Scientist: The surface this nanobody covers is mostly loops, with exposed tyrosines, histidines and aspartates, on a protein-tyrosine-phosphatase from Pseudomonadota.

The target sequence is: MTKVLFVCMGNICRSPMAEGMFRKAIQDAGLDRDVETDSAGTHAYHIGSAPDPRARQAARQRGADISGLRGRKVADDDFERFDYILVMDGDNYNRLIQRAPAHHHGKIRRLLSFSRKYPNLDVVDPYYGGTQGFEENLDMIEDAVQGLIREITGDTQVKMRSGS

The starting nanobody is: QVQLQESGGGLVQAGGSLRLSCAASGRTSSDQDMAWFRQTPGKEREFVAAIYPFSGSTLYADSVKGRLTISRGNAKNTVSLQMNVLKPDDTAVYYCAARVFGPGYDELYWGQGTQVTVSS

Backbone model:
């Protein structure tokens, strides 16, 4: 069982979208028995909150229902439990590195490091970018989660059955 | 609870420059990002630029990239918007905004606005 955690600041926009898109991609690839998926925030501001309505709508339009997710803060146990801890931006990275034991630092990686199209970018906070900001983030997330699946399976290509 | 005061607006010829400032007071936070929006009559407020805390990362609307620069002031909770190569289309009321993080969803607090008018 491979365990993947997506992390952003508040766990109501970027990381729930990444969790939802990854869960959909894992199901589409027939890997849902082999992969556990979760998300969390670096900060406690939004604990217990549903994802931002804009994030929910954007994810739903791509076939991912994230409406049941609730915000939580990264727990100390997460560094032990997860195999991949994937952050959206450099600030997320720095905050987790400060908390994590040194021997777990290798698990903490930028999500877009798995992207072929956007390998040196961040998934930026979409708060100010309107609908287009959420859509641009999802384009990047979709590409990165395919790369992540290739790494998890040891496969350099993932065949798409749905034709999407 | 957060109070914002903009300054630096005025009349300028096309191609000219202005520097806007915004000072935050009241209940402020070091985690608080600040932003500029603008509004012409009959239209909705449009995002211009934001600056995030600590890292100094910035975000710009496409219409202003390369011409407008948001920066932090010193430790006084001040942000600035340097506006270069101004066009008549930049004529608007410019609003400073502060994002307040909370247990529900985040909210924007607004200043009263400062008028920028760019003449040909």
């Amino acid at each position: 069982m491979t365990k993947v955690l997506f992390v952003c600041m508040g766990n109501i926009c970027r990381s729930p979208m990444a969790e939802g898109m990854f869960r959909k991609a894992i199901q589409d690839a027939g890997l849902d028995r082999d992969v556990e998926t979760d998300s969390a925030g670096t900060h406690a501001y939004h604990i217990g909150s549903a994802p931002d309505p804009r994030a929910r709508q954007a994810a739903r339009q791509r076939g991912a229902d994230i409406s049941g997710l609730r915000g939580r803060k990264v727990a100390d146990d997460d560094f032990e439990r997860f195999d991949y801890i994937l952050v959206m931006d450099g600030d997320n990275y720095n905050r987790l590195i400060q908390r994590a034991p040194a021997h777990h630092h290798g698990k903490i990686r930028r999500l877009l490091s798995f992207s072929r199209k956007y390998p040196n970018l961040d998934v930026v906070d979409p708060y100010y970018g309107g609908t287009q900001g959420f859509e641009e983030n999802l384009d990047m997330i979709e590409d990165a989660v395919q790369g992540l699946i290739r790494e998890i399976t040891g496969d350099t290509q993932v065949k798409m059955r749905s034709g999407s | 609870q957060v109070q914002l005061q903009e300054s630096g607006g005025g009349l300028v010829q096309a191609g000219g420059s202005l520097r806007l400032s915004c000072a935050a007071s009241g209940r402020t936070s070091s985690d608080q990002d600040m932003a500029w929006f603008r509004q012409t009559p009959g239209k909705e407020r449009e995002f211009v630029a934001a600056i995030y805390p600590f890292s100094g990362s910035t975000l710009y609307a496409d219409s202003v990239k390369g011409r407008l620069t948001i920066s932090r002031g010193n430790a006084k909770n001040t942000v600035s918007l340097q506006m270069n190569v101004l066009k008549p289309d930049d004529t608007a009321v410019y609003y400073c905004a502060a994002r307040v993080f909370g247990p529900g969803y985040d909210e924007l607090y607004w200043g009263q606005g400062t008028q920028v008018t760019v003449s040909s």

How do they fit together?

Colleague: Target Tyr128 rests against binder Asp33, Ala35, Phe37, Phe47, Ala50 and Tyr52, while CDR3 reaches target Tyr45, His46, Asp125 and Tyr127. The structures are computed, so every effect on binding is a prediction rather than a measurement. Each mutant is built on, and compared with, the best design so far, called the reference.

Scientist: What does A35F/G102L do, in CDR1 and CDR3?

Colleague: The modelled interface deteriorates sharply, leaving no reliable pose. In the reference, Ala35 touches target Tyr128 and the Gly102 backbone hydrogen-bonds to target His46. Either larger side chain might crowd its site.

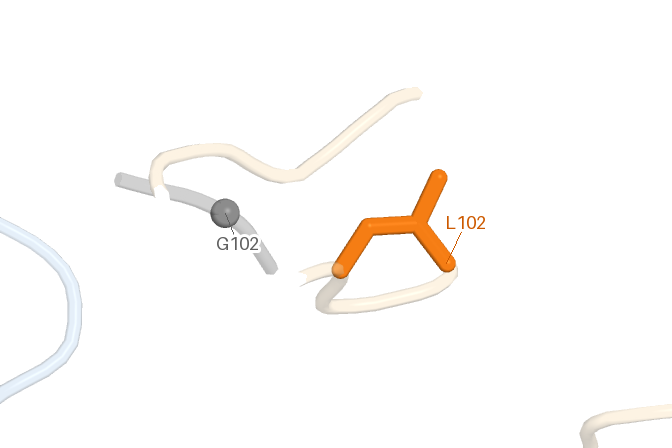
G102L overlaid on the reference pose, old side chain gray and new orange; target residues, blue in other close-ups, are too distant to appear. Only one of the repeated predictions is pictured each time, with dashes for its possible hydrogen bonds; some don't hold up in repeat predictions, and the text doesn't count them.

Scientist: And Y52K/F54E, in CDR2?

Colleague: This is a better predicted binder and becomes the reference. Tyr52's packing against target Asp125 and Tyr128 gives way to glancing lysine contacts with target Met9, Asp91 and Asp125, while position 54 stops brushing target Arg95. Binder Ser57 gains a hydrogen bond to target Asp91, and Leu59 meets target Val124. Lysine may suit this acidic patch, though neither mutation is tested alone.

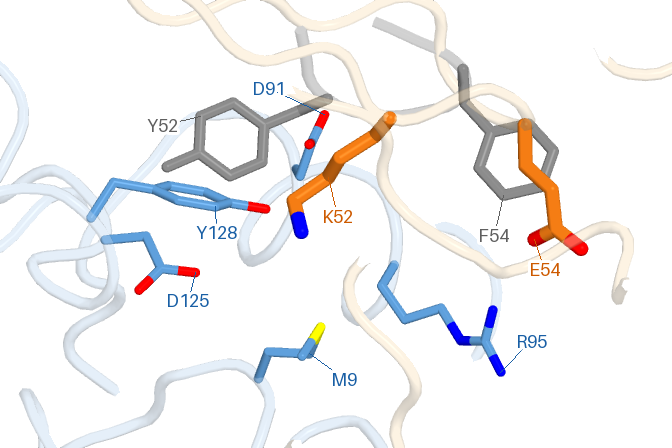
Y52K/F54E with target Met9, Asp91, Arg95, Asp125 and Tyr128.

Scientist: How does P103V/D106I fare in CDR3?

Colleague: It is expected to be a much weaker binder. Valine, like proline, only grazes target Tyr45. Isoleucine lies against target His46 and Tyr127 but cannot replace Asp106's hydrogen bond to that histidine, and binder Gly102 and Gly104 lose theirs too. New bonds elsewhere apparently fail to compensate.

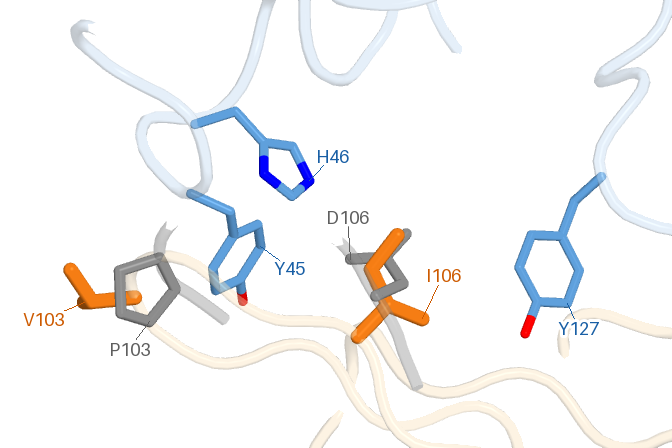
P103V/D106I with target Tyr45, His46 and Tyr127.

Scientist: What about K52R/R99I/F101Q, across CDR2 and CDR3?

Colleague: The combination is predicted to be strongly deleterious, with no dependable placement. It removes Arg99, which forms a salt bridge with target Asp125, and Phe101, which covers target Met9 and Tyr45. Those losses plausibly matter more than exchanging the lightly engaged Lys52.

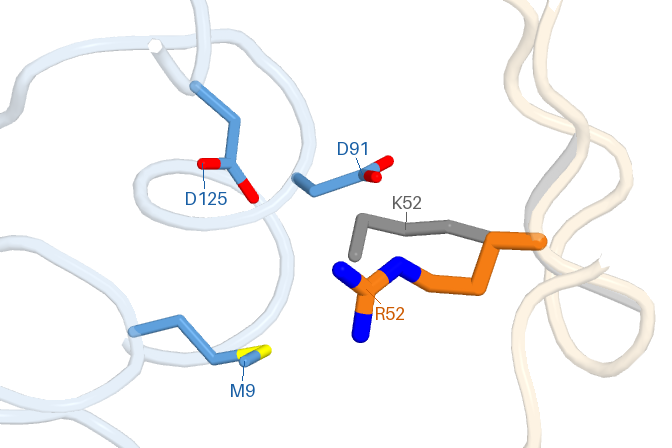
K52R overlaid on the reference pose, with target Met9, Asp91 and Asp125.

Scientist: And D31F/K52D/P103F, one in each CDR?

Colleague: That makes a far poorer predicted binder. Asp31's hydrogen bond to target Tyr45 disappears, and neither phenylalanine finds a lasting partner. The new aspartate sits near target Asp91, where like charges may repel.

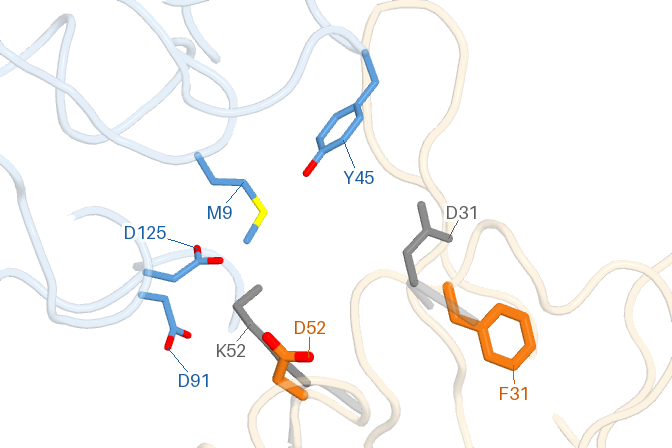
D31F/K52D with target Met9, Tyr45, Asp91 and Asp125.

Scientist: What happens with P103D alone?

Colleague: The modelled interface deteriorates. Proline's faint contact with target Tyr45 goes, although binder Asp33 gains a hydrogen bond to target Tyr128. The contacts explain little here; proline may help shape the loop.

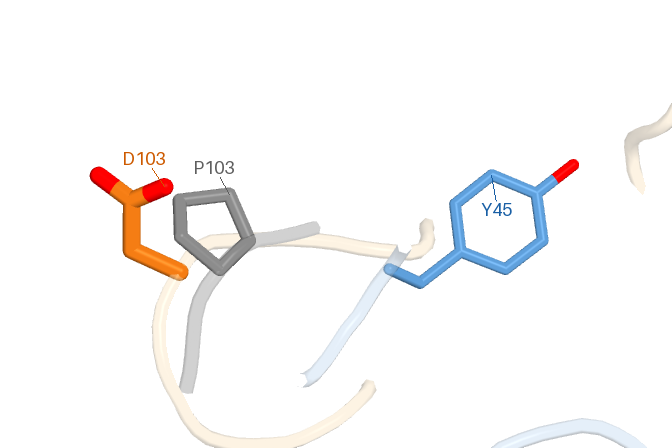
P103D with target Tyr45.

Scientist: How about D31Y/R99M?

Colleague: A much weaker binder is expected, and its pose is uncertain. The mutations replace the partners of target Tyr45 and Asp125. Methionine is long but uncharged, so the missing salt bridge is a likely contributor.

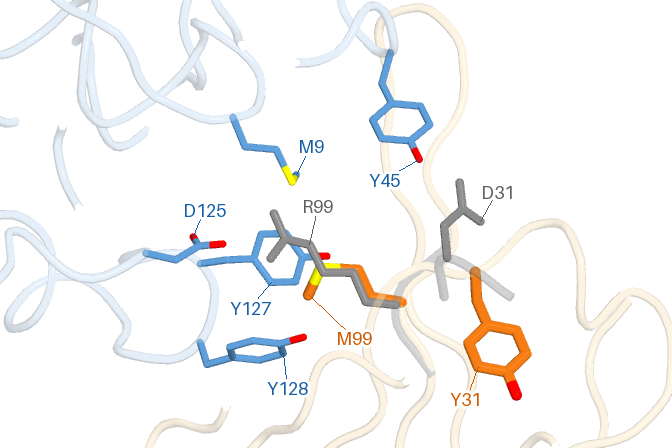
D31Y/R99M overlaid on the reference pose, with target Met9, Tyr45, Asp125, Tyr127 and Tyr128.

Scientist: What comes of S55P/Y105F, in CDR2 and CDR3?

Colleague: It is a poorer predicted binder. Proline touches target Asp91 but gives up Ser55's hydrogen bond to it. Tyr105 lies against target Ile12, Asp52 and Pro53 and bonds to the target backbone at Ala50 and Pro51, whereas phenylalanine merely brushes target His46. Either loss could be responsible.

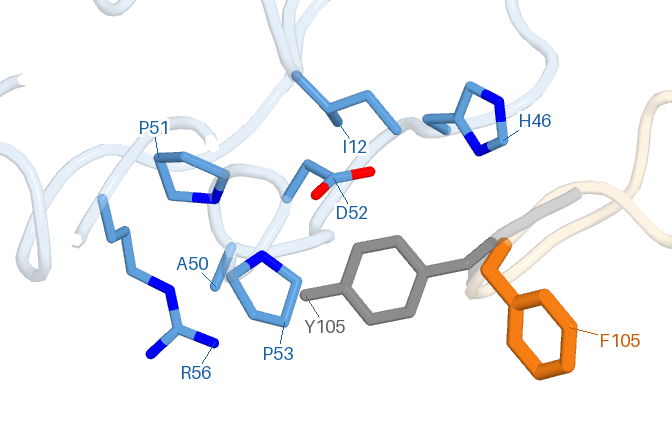
Y105F with target Ile12, His46, Ala50, Pro51, Asp52, Pro53 and Arg56.

Scientist: And S29F, in CDR1?

Colleague: It is predicted to be neutral, so the reference stays. Neither side chain engages the target steadily. Elsewhere, binder Asp33 and Lys52 gain polar contacts while Asp31 loses one.

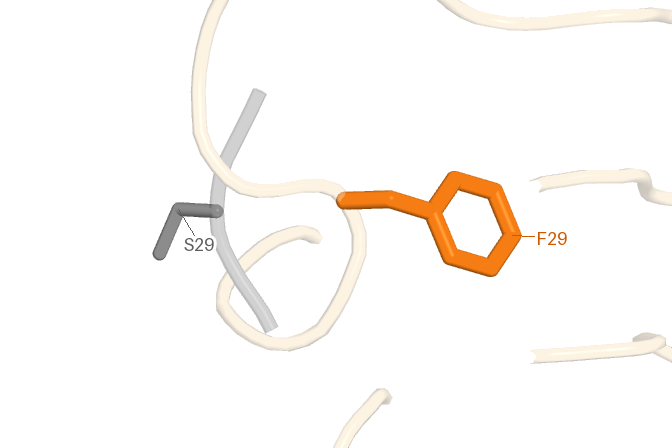
S29F, with no target residue near enough to draw.

Scientist: What does G102D do?

Colleague: This mutation is predicted to be deleterious. Glycine's backbone bond to target His46 gives way to slight contacts with that residue and target Tyr45. Binder Tyr105 also loses its hydrogen bonds, suggesting that a side chain at 102 disturbs the loop.

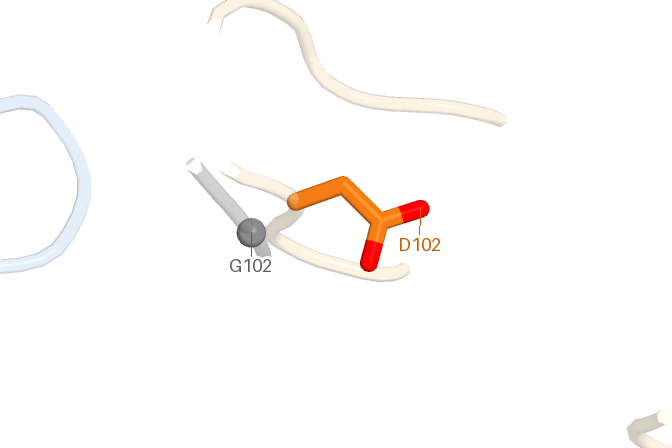
G102D, with no target residue within drawing range.

Scientist: And Y105M?

Colleague: The modelled interface holds about level, and Tyr105 is kept. Methionine retains packing against target Asp52 and Pro53 without tyrosine's hydrogen bonds, while the binder's Pro103 backbone gains one to target Ser49. Filling this spot may matter more than supplying a hydroxyl.

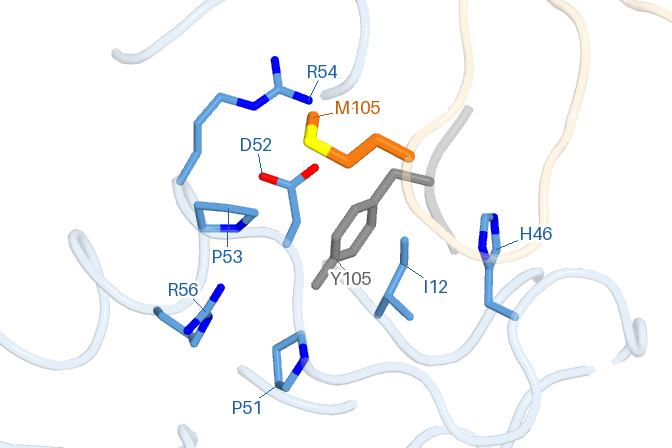
Y105M with target residues including Ile12, Pro51, Asp52 and Pro53.

Scientist: How does L108M fare, further along CDR3?

Colleague: It is a far poorer predicted binder. Leucine rests on target Tyr127, and methionine reaches both that ring and target Tyr128. The contacts do not account for the drop, though leucine's branched, less flexible shape may fit better.

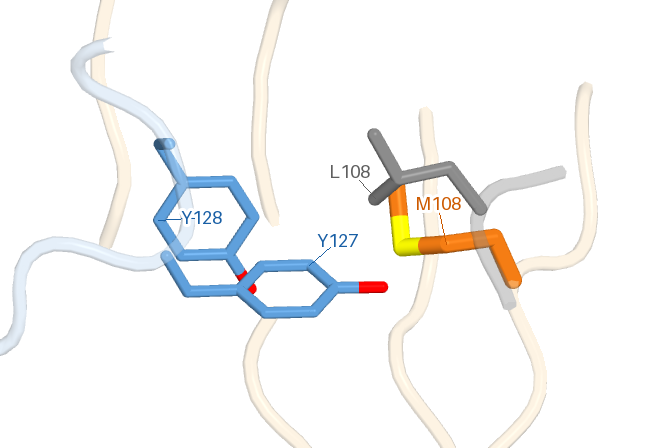
L108M with target Tyr127 and Tyr128.

Scientist: What about P53G, in the binder's CDR2?

Colleague: The modelled interface improves, making this the reference. Neither residue holds a target contact, but neighbouring Glu54 gains a hydrogen bond to target His43, while Asp31 loses its bond to target Tyr45. Glycine may free the loop to settle differently.

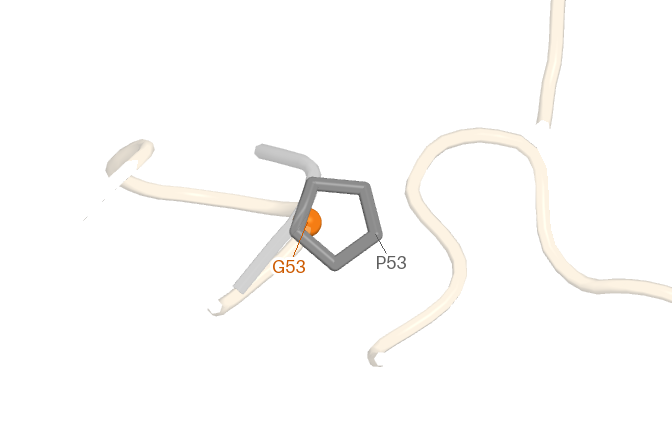
P53G, with no target residue close enough to show.

Scientist: And R99L by itself?

Colleague: It is predicted to be severely deleterious, and no trustworthy pose emerges. Arg99 pairs with target Asp125 and lies against target Tyr127. Leucine is shorter and uncharged, so this isolated change suggests that arginine's reach and charge matter.

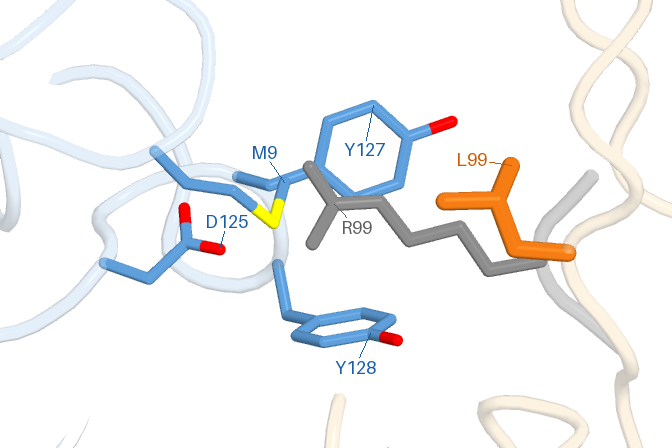
R99L overlaid on the reference pose, with target Met9, Asp125, Tyr127 and Tyr128.

Scientist: What follows from E107K, in CDR3?

Colleague: The mutant is expected to be a much weaker binder. Both side chains only skim target Tyr127, yet binder Gly104 loses its bond to target His46, and Tyr105 loses packing against target Ile12 and a bond to target Ala50. The charge reversal may act through loop shape.

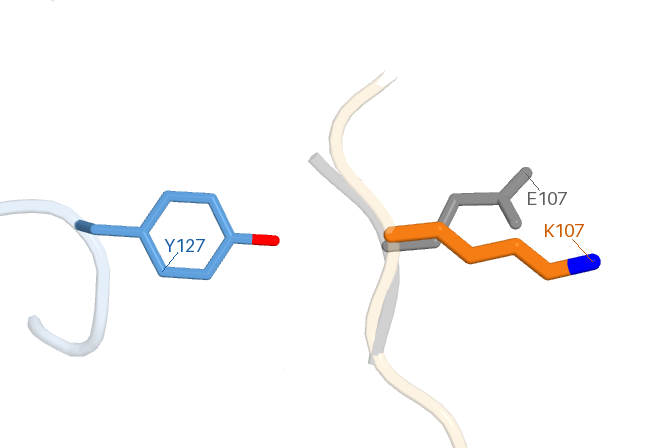
E107K with target Tyr127.

Scientist: And Q32Y/P103E/E107K, across CDR1 and CDR3?

Colleague: Together they are predicted to be beneficial, and all three enter the reference. Position 32 still lacks a stable contact, 103 stops grazing target Tyr45, and 107 still skims target Tyr127. Binder Asp31 regains its bond to target Tyr45 and Tyr105 adds packing against target Ala50, though Gly102 loses its bond to target His46. Since E107K alone fares badly, context matters. Glu103 might offset the new positive charge, but Tyr32 could also contribute.

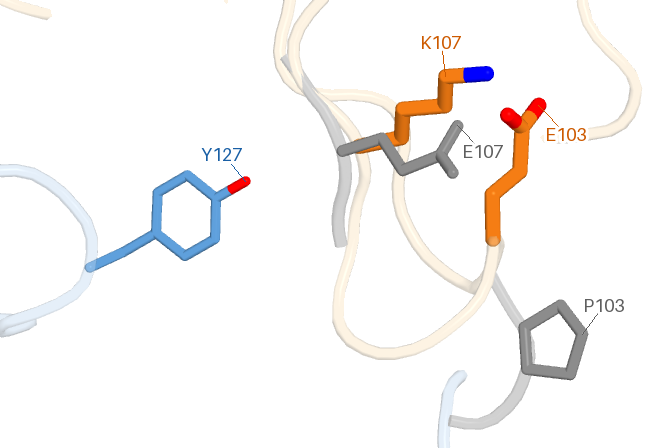
P103E/E107K with target Tyr127, the earlier binder overlaid on the new pose.

Scientist: Which design comes out best overall?

Colleague: The one carrying Q32Y/Y52K/P53G/F54E/P103E/E107K, a far better predicted binder than the start, with a confidently modelled interface.

Its sequence is: QVQLQESGGGLVQAGGSLRLSCAASGRTSSDYDMAWFRQTPGKEREFVAAIKGESGSTLYADSVKGRLTISRGNAKNTVSLQMNVLKPDDTAVYYCAARVFGEGYDKLYWGQGTQVTVSS

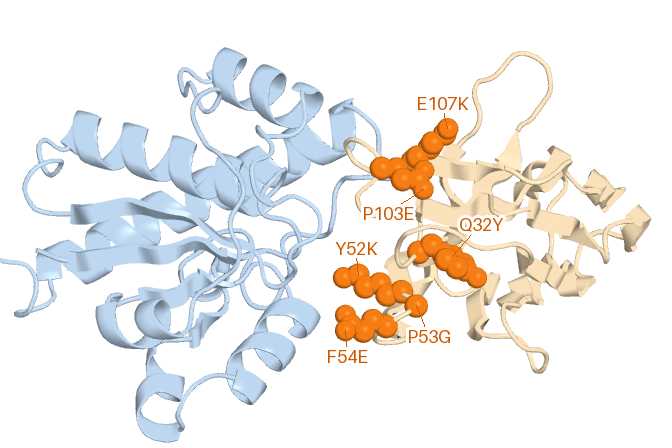
The final complex, target pale blue and binder pale orange, with side chains changed from the start as orange spheres.

Scientist: So what does this target want from a binder?

Colleague: The predictions favor arginine at 99 for target Asp125, leucine at 108 against target Tyr127, and a hydrogen-bonding aspartate at 106 for target His46. Binder Ala35, Phe37, Phe47 and Ala50 form a nonpolar seat for target Tyr128, while Asp31 and Phe101 engage target Tyr45. Position 105 takes tyrosine or methionine against target Asp52 and Pro53.

In CDR2, they favor a flexible Gly53 among polar residues: Lys52, Ser55 and Ser57 around target Asp91, and Glu54 bonding to target His43 and Arg95. They argue against uncharged replacements for Arg99, side chains at Gly102 and, less certainly, an acid facing target Asp91. Lys107 is favored only in company with Tyr32 and Glu103, so even residues with little direct contact need judging alongside the rest of the binder.